# Reading a Nanobody Interface on a HipA-like Kinase

A glutamate sits directly beside a phenylalanine on our target, a HipA-like kinase domain-containing protein from Aeromonas. The starting nanobody meets this glutamate through a salt bridge, side-chain packing and a backbone hydrogen bond. Every structure here is modelled, and every effect on binding comes from a calculation rather than an experiment.

Target sequence: MQDIQPKLLTVEPVPYHVTRIIEVMREGSTGARLCECHDGQLYVVKTLDEVTPRQLIAEWVCSHLAQAFGLMTPECRLVEGIPELMKLQGGHSFWDDDTVGFASRFHGNTMAVNMAMARATPSQLKTDILVFDVWIKNGDRTLSDLGGNVNLLFDTASAPPFVVFDHNLALLPEEEDIKIRSNHVFSGDNAGISLNDIATQDEYIERMVQAMSQLPQVIAAIPPHWREEANNQLGGGDIIDDVVMPLLGRFENHFWRWIEL

Starting nanobody: EVKLVESGGGLVQPGGSLRLSCAASGFNFRIYRMGWYRQTPGKQRDLVADILTELLINYGDSVKGRFTISRDNTKNTVYLQMNSLKPEDTAVYYCAAKPVGSREPDYWGQGTQVTVSS

In silico complex, binder last:
């Protein structure tokens, strides 16, 4: 019997200060930057120069939800100082010096998960990640023998060593749960444990409720600038109240329908 | 055995306040949507308020802005703060527990009378 314990979040609303921009990351399409912060540690940083306000909110919310749900995820932080440093290095930013970015702790001794590693993932963890991704409507954790970017890292210093990251394409209400499942790295022949057992479903519901109960502090720390810009792009209403919360709250009603097909 | 024990009901003048409490035991409180329903003679039980987390709360239209539901998961207790009470709020108030995914509560308390009268 697995002991279900709440995962307590530590949410720091005060941004870290970026002291050095090291390079632009070439992976994916976002143009994220590898940066050093005042704590001497390395972070992968995304700002409104690279991604939308909605995508920054998704990174912030889903990184904390992953932790509260019990997944291994890189420590995340708010960061500032990027526009100033870009000017010193001959670059350009369209945002003022006080613009806040999202930062995810970088660990140099990790590697991207390949298909062999994906197949060897423990069955419980496969299902944990699948359920989480359907819940947050993340359609971007795909991998096949033909390639892909699974947004998983293998880190021998972690227990378990599989670390989830890169949730900027999550929280999209238009994504279908069945499509997320069918394209997911842990579906079909690479699936984990069965979700037909009511006790298993209840354990996941408890993890979701626990994560949701800690979400107010995560929401309170969202930079107002991100939320205001996301609301402007939404064209009325509030991104958190009218999009994110209804999406996350659907675990209460008809959520498990996607497993039947 | 599941128990839901209401307390805090009574007689109060219009404009007054009451705080109801419901102590729960015998089930996994954290994954139940806890709620308050009320019933007047000859009518069905109506939802007053329910809560799963502080972000997932429903209120009936007639009580919105006057009543506040809350829960304390460390004490397995749900509360209803009732302010600006009106004679129309007179009813038996029931604590209820609804599992996530269910349309109807599984468990009900015995009820506590609230009377708003001059």
């Amino acid at each position: 019997m697995q002991d279900i314990q709440p995962k307590l979040l530590t949410v720091e609303p005060v941004p870290y200060h970026v002291t050095r921009i090291i390079e632009v990351m070439r992976e994916g399409s976002t143009g994220a930057r590898l940066c050093e912060c005042h704590d001497g540690q390395l972070y992968v940083v995304k700002t409104l120069d690279e991604v939308t306000p909605r995508q920054l909110i998704a990174e912030w919310v889903c990184s904390h939800l992953a932790q509260a749900f019990g997944l291994m995820t890189p420590e995340c932080r708010l960061v500032e100082g990027i526009p100033e440093l870009m000017k010193l290095q001959g670059g350009h930013s369209f945002w003022d010096d006080d613009t806040v970015g999202f930062a995810s702790r970088f660990h140099g001794n990790t590697m991207a998960v390949n298909m062999a590693m994906a197949r060897a993932t423990p069955s419980q963890l496969k299902t944990d990640i699948l359920v989480f991704d359907v819940w947050i409507k993340n359609g971007d954790r795909t991998l096949s023998d033909l390639g892909g970017n699974v947004n998983l890292l293998f880190d021998t210093a972690s227990a378990p060593p599989f670390v989830v990251f890169d949730h900027n394409l999550a929280l999209l209400p238009e994504e279908e749960d069945i499509k997320i499942r069918s394209n997911h790295v842990f579906s079909g022949d690479n699936a984990g444990i069965s979700l037909n057992d009511i006790a298993t479903q209840d354990e996941y519901i408890e993890r979701m409720v626990q994560a949701m109960s800690q979400l107010p502090q995560v929401i309170a720390a969202i930079p107002p600038h991100w939320r205001e810009e996301a609301n402007n792009q939404l064209g009325g209403g509030d991104i958190i109240d009218d999009v994110v919360m209804p999406l996350l709250g659907r675990f209460e009603n008809h959520f498990w329908r996607w497993i039947e097909l | 055995e599941v128990k839901l024990v209401e307390s805090g009901g009574g007689l109060v003048q219009p404009g007054g306040s009451l705080r109801l409490s419901c102590a729960a035991s015998g089930f996994n409180f954290r994954i139940y949507r806890m709620g308050w329903y009320r019933q007047t003679p000859g009518k069905q039980r109506d939802l007053v308020a329910d809560i799963l987390t502080e972000l997932l709360i429903n209120y009936g239209d007639s009580v919105k802005g006057r009543f506040t539901i809350s829960r304390d998961n460390t004490k397995n207790t749900v509360y209803l703060q009732m302010n600006s009470l009106k004679p129309e709020d007179t009813a038996v108030y029931y604590c209820a527990a609804k599992p996530v995914g269910s349309r109807e509560p599984d468990y009900w308390g015995q009820g506590t009378q609230v009377t708003v009268s001059s």

That glutamate is target Glu252. Residues are numbered sequentially along each chain, with no antibody scheme. Each mutant is built on and compared with the current lead, initially the starting nanobody.

## 1. Arg30Ile

Binder Arg30, in CDR1, only grazes target Glu206, Val209 and Gln210. What happens when a compact, hydrophobic isoleucine replaces it?

Result: Predicted affinity is higher, and this mutant becomes the current lead. Ile30 packs against target Val209, suggesting that a branched hydrocarbon suits this helical surface better than a long, flexible, charged chain.

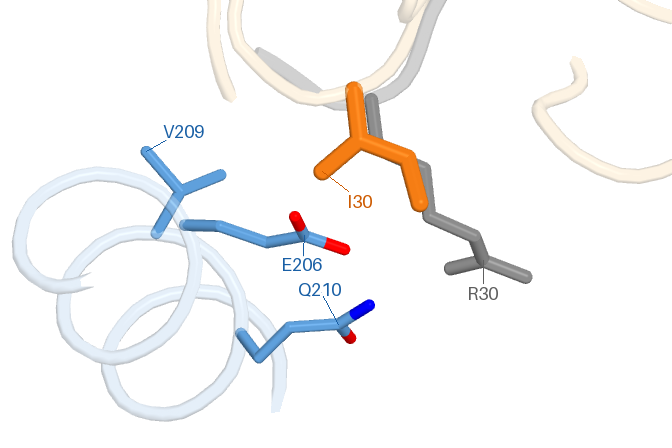
Arg30Ile, with the old side chain gray, the new one orange, and target Glu206, Val209 and Gln210 blue. The close-ups each come from a single predicted structure, whose polar contacts are dashed; some don't hold up in repeat predictions, and the text doesn't count them.

## 2. Leu52Asp

In CDR2, binder Leu52 nestles against target Val209, Phe251 and Glu252. How does aspartate, similarly branched but negatively charged, fare here?

Result: The predicted effect is strongly negative, so Leu52 stays. The mutant cannot be placed reliably on the target. Burying a charge against valine and phenylalanine is probably costly, and Glu252 may add repulsion.

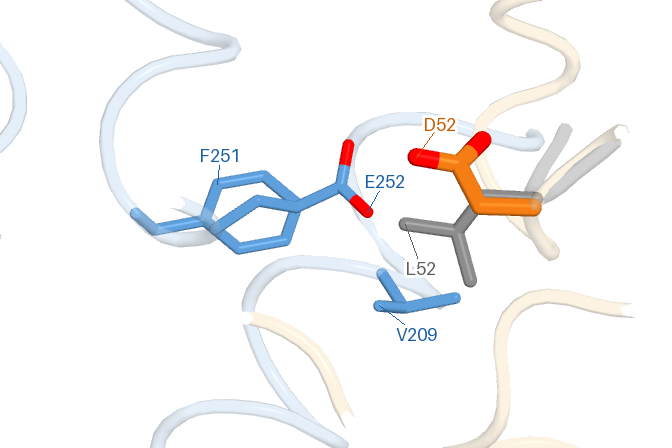
Leu52Asp laid onto the earlier design's pose, with target Val209, Phe251 and Glu252.

## 3. Arg103Asn

Binder Arg103, in CDR3, just brushes target His254. What follows from substituting a shorter, neutral asparagine?

Result: Predicted affinity is essentially unchanged, and the current lead keeps Arg103. Asn103 makes no lasting contact with the target, so this position appears peripheral.

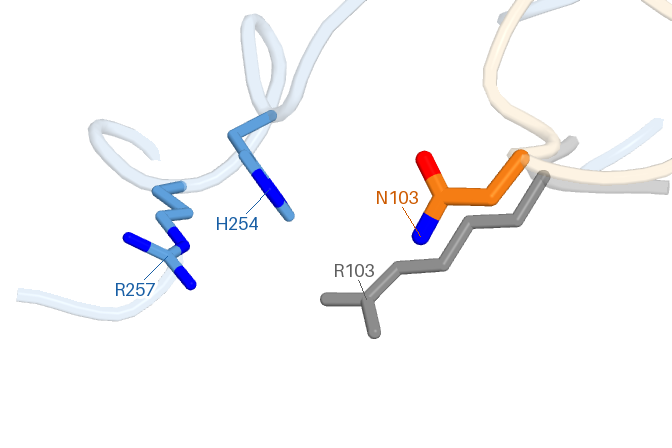
Arg103Asn, shown with target His254 and Arg257.

## 4. Leu52Lys

Return to binder Leu52 and its target neighbours Val209, Phe251 and Glu252. What does a positive charge, supplied by lysine, do here?

Result: This mutant comes out far behind in the prediction and is dropped. Again, no trustworthy binding arrangement emerges. Since both charges fare badly, the likely requirement is nonpolar packing, despite the glutamate nearby.

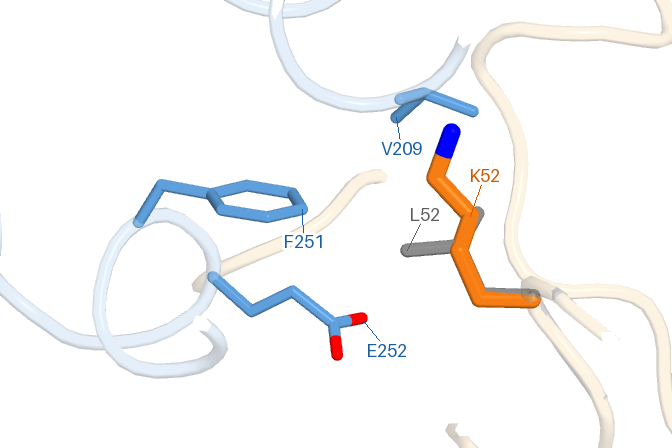
Leu52Lys laid onto the earlier design's pose, with target Val209, Phe251 and Glu252.

## 5. Asn28Lys

Binder Asn28, in CDR1, forms a hydrogen bond with target Glu206. How does lysine compare at this position?

Result: The predicted effect is positive, and Lys28 joins Ile30 in the current lead. The hydrogen bond gives way to a salt bridge with Glu206, and binder Ile30 gains packing against the same glutamate. Charge pairing probably helps, perhaps along with a closer fit of the loop.

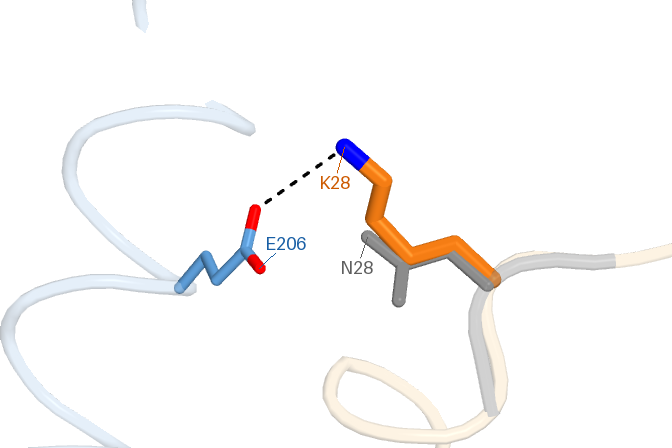
Asn28Lys, shown with target Glu206.

## 6. Ile31Tyr

Binder Ile31, also in CDR1, lies against target Asp202, Ile205 and Glu206. What happens with a larger, aromatic tyrosine?

Result: Predicted affinity is lower, so Ile31 remains. Tyr31 rests on target Glu206 and Val209 instead. Binder Thr53 gains contact with target Met212, but binder Ile30 loses its packing on Glu206 and Val209. The ring seems to displace its own neighbour.

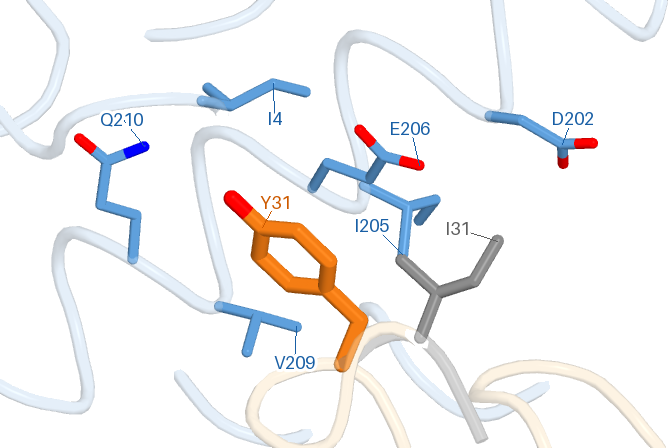
Ile31Tyr, shown with target Ile4, Asp202, Ile205, Glu206, Val209 and Gln210.

## 7. Ile30Val

In the current lead, binder Ile30 spans target Glu206, Val209 and Gln210. What is the effect of valine, one carbon smaller?

Result: Valine comes out behind in the prediction, and isoleucine is retained. Val30 keeps only the contact with Glu206. Isoleucine apparently offers reach that valine lacks and a nonpolar fit that arginine lacks.

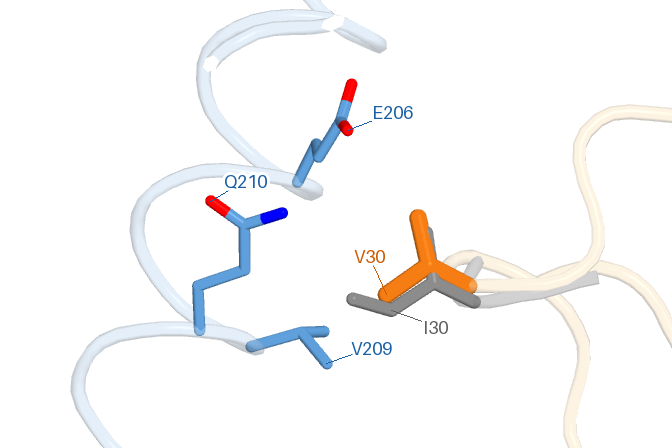
Ile30Val, shown with target Glu206, Val209 and Gln210.

## 8. Arg33His

Binder Arg33, in CDR1, forms a salt bridge with target Glu252. How does histidine behave in its place?

Result: The predicted effect is negative, so Arg33 stays. His33 packs against Glu252 and forms a hydrogen bond with it, but the salt bridge is gone. Histidine is shorter and mostly uncharged at neutral pH, which probably makes it a poorer partner for the carboxylate.

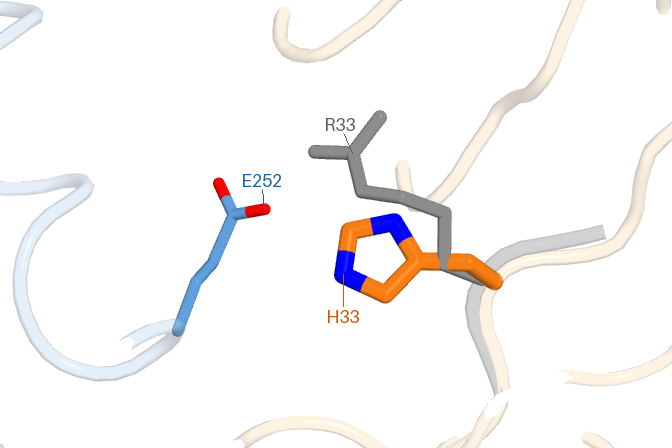
Arg33His, shown with target Glu252.

## 9. Leu56Arg

Binder Leu56, in CDR2, leans on target Met212 and Phe251. What happens when it becomes a long, positively charged arginine?

Result: The mutant has lower predicted affinity and is set aside. Arg56 does form a salt bridge with target Glu252, but this apparently fails to repay the lost hydrophobic packing. A new ion pair has to be weighed against what it replaces.

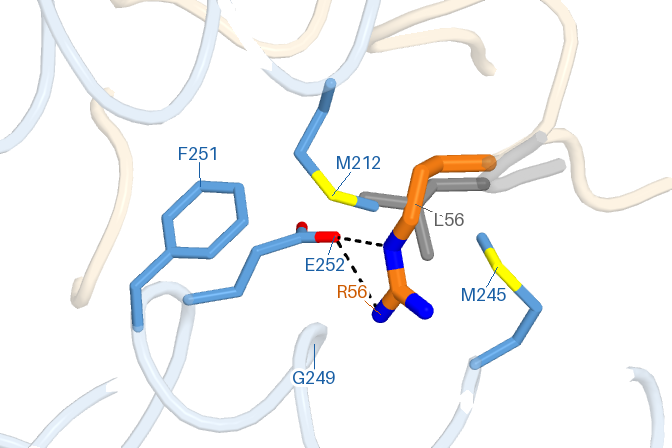
Leu56Arg, shown with target Met212, Met245, Gly249, Phe251 and Glu252.

## 10. Leu56Asp

Stay with binder Leu56, against target Met212 and Phe251. What about a short, negatively charged aspartate?

Result: Predicted affinity is far lower, and Leu56 is kept. Asp56 puts its charge close to target Glu252, and binder Glu54 loses its packing on target Pro216. Both substitutions here remove a hydrophobic side chain, and the added repulsion may explain why aspartate costs more.

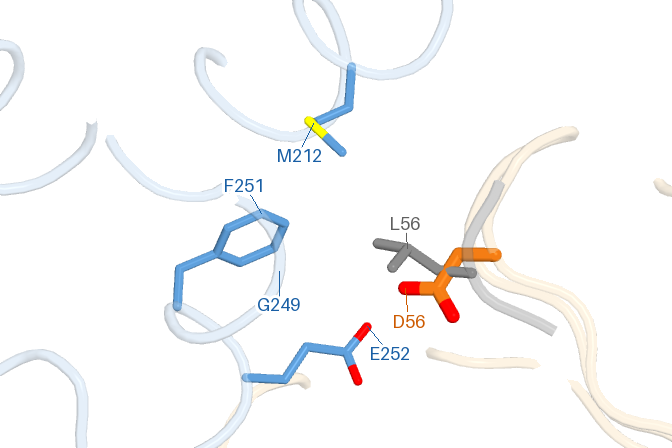
Leu56Asp, shown with target Met212, Gly249, Phe251 and Glu252.

## 11. Arg33Lys

Consider again the salt bridge from binder Arg33 to target Glu252. What does exchanging arginine for lysine do?

Result: The two finish about level in the prediction, and the current lead keeps Arg33. Lys33 preserves the salt bridge, while binder Leu56 picks up contact with target Gly249. Taken with histidine, this suggests that a positive charge with enough reach matters more than the group carrying it.

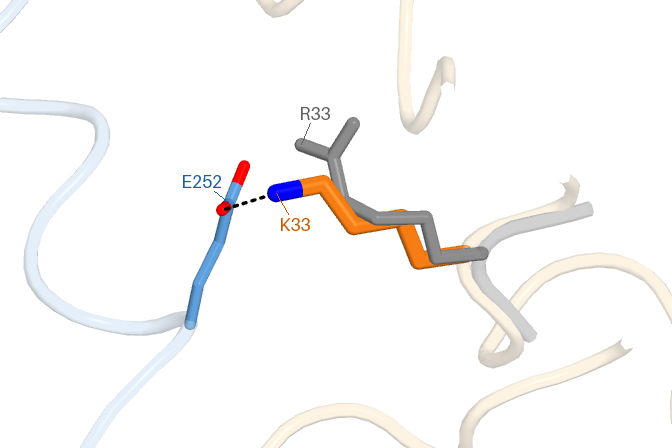
Arg33Lys, shown with target Glu252.

## 12. Glu54Gln

Binder Glu54, in CDR2, sits against target Pro216. How does glutamine, nearly the same shape but neutral, compare?

Result: The predicted effect is negative, leaving Glu54 in place. Gln54 only skims Pro216. Looser packing may contribute, but the contacts do not explain why the charge should matter.

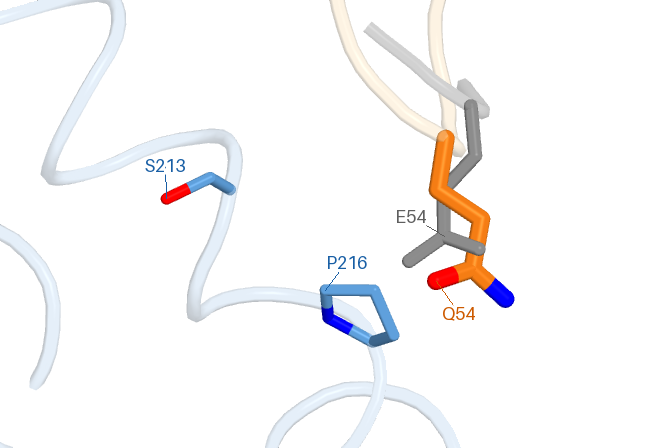
Glu54Gln, shown with target Ser213 and Pro216.

## 13. Pro99Lys

Binder Pro99, in CDR3, has no consistent contact with the target. What happens when this rigid residue becomes a flexible, charged lysine?

Result: The mutant comes out far ahead in the prediction and becomes the current lead. Lys99 forms a salt bridge with target Asp202. The gain plausibly comes from adding an ion pair where there is no interface packing to sacrifice, though removing proline may also let the loop adjust.

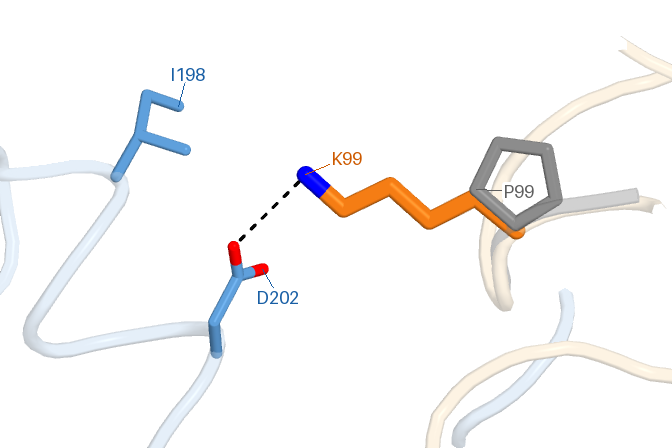
Pro99Lys, shown with target Ile198 and Asp202.

## 14. Ile31Asn

Binder Ile31 still rests on target Asp202, Ile205 and Glu206. What is the effect of asparagine, similar in size but polar?

Result: Predicted affinity is much lower, so Ile31 stays. The modelled complex is too uncertain for its contacts to be read. Together with tyrosine, this points to a need for a hydrophobic side chain of moderate size, probably to cover Ile205.

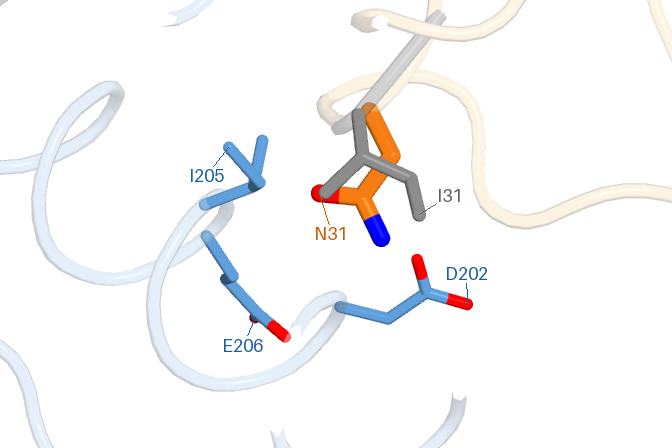
Ile31Asn, shown with target Asp202, Ile205 and Glu206.

## What does this target want from a binder?

The best design of the series carries Asn28Lys, Arg30Ile and Pro99Lys. It comes out far ahead of the starting nanobody in the prediction, with a confidently modelled interface.

Final nanobody: EVKLVESGGGLVQPGGSLRLSCAASGFKFIIYRMGWYRQTPGKQRDLVADILTELLINYGDSVKGRFTISRDNTKNTVYLQMNSLKPEDTAVYYCAAKKVGSREPDYWGQGTQVTVSS

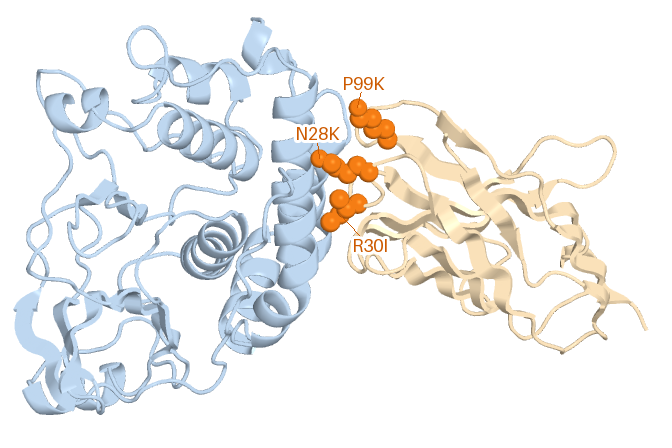
The whole final complex, with the target pale blue, the binder pale orange, and the side chains from Asn28Lys, Arg30Ile and Pro99Lys as orange spheres.

The predictions favor a hydrophobic centre built from medium-sized aliphatic side chains. Binder Ile30 covers target Val209, binder Ile31 covers target Ile205, binder Leu52 meets target Val209 and Phe251, and binder Leu56 rests on target Met212.

Around that centre, they favor long, positive side chains facing the target's acids: binder Lys28 for Glu206, Lys99 for Asp202, and arginine or lysine at position 33 for Glu252. They also prefer glutamate to glutamine at binder position 54, while position 103 seems to matter little. Binder Thr53, Leu55 and Val100 add packing, and Gly101 makes a backbone hydrogen bond to target Glu252, but no mutant tests these positions.

On the binder, the predictions argue against either charge at positions 52 and 56, a bulky or polar residue at 31, shortening Ile30, and giving up the positive charge at 33. Above all, they favor adding salt bridges where the hydrophobic packing can stay intact.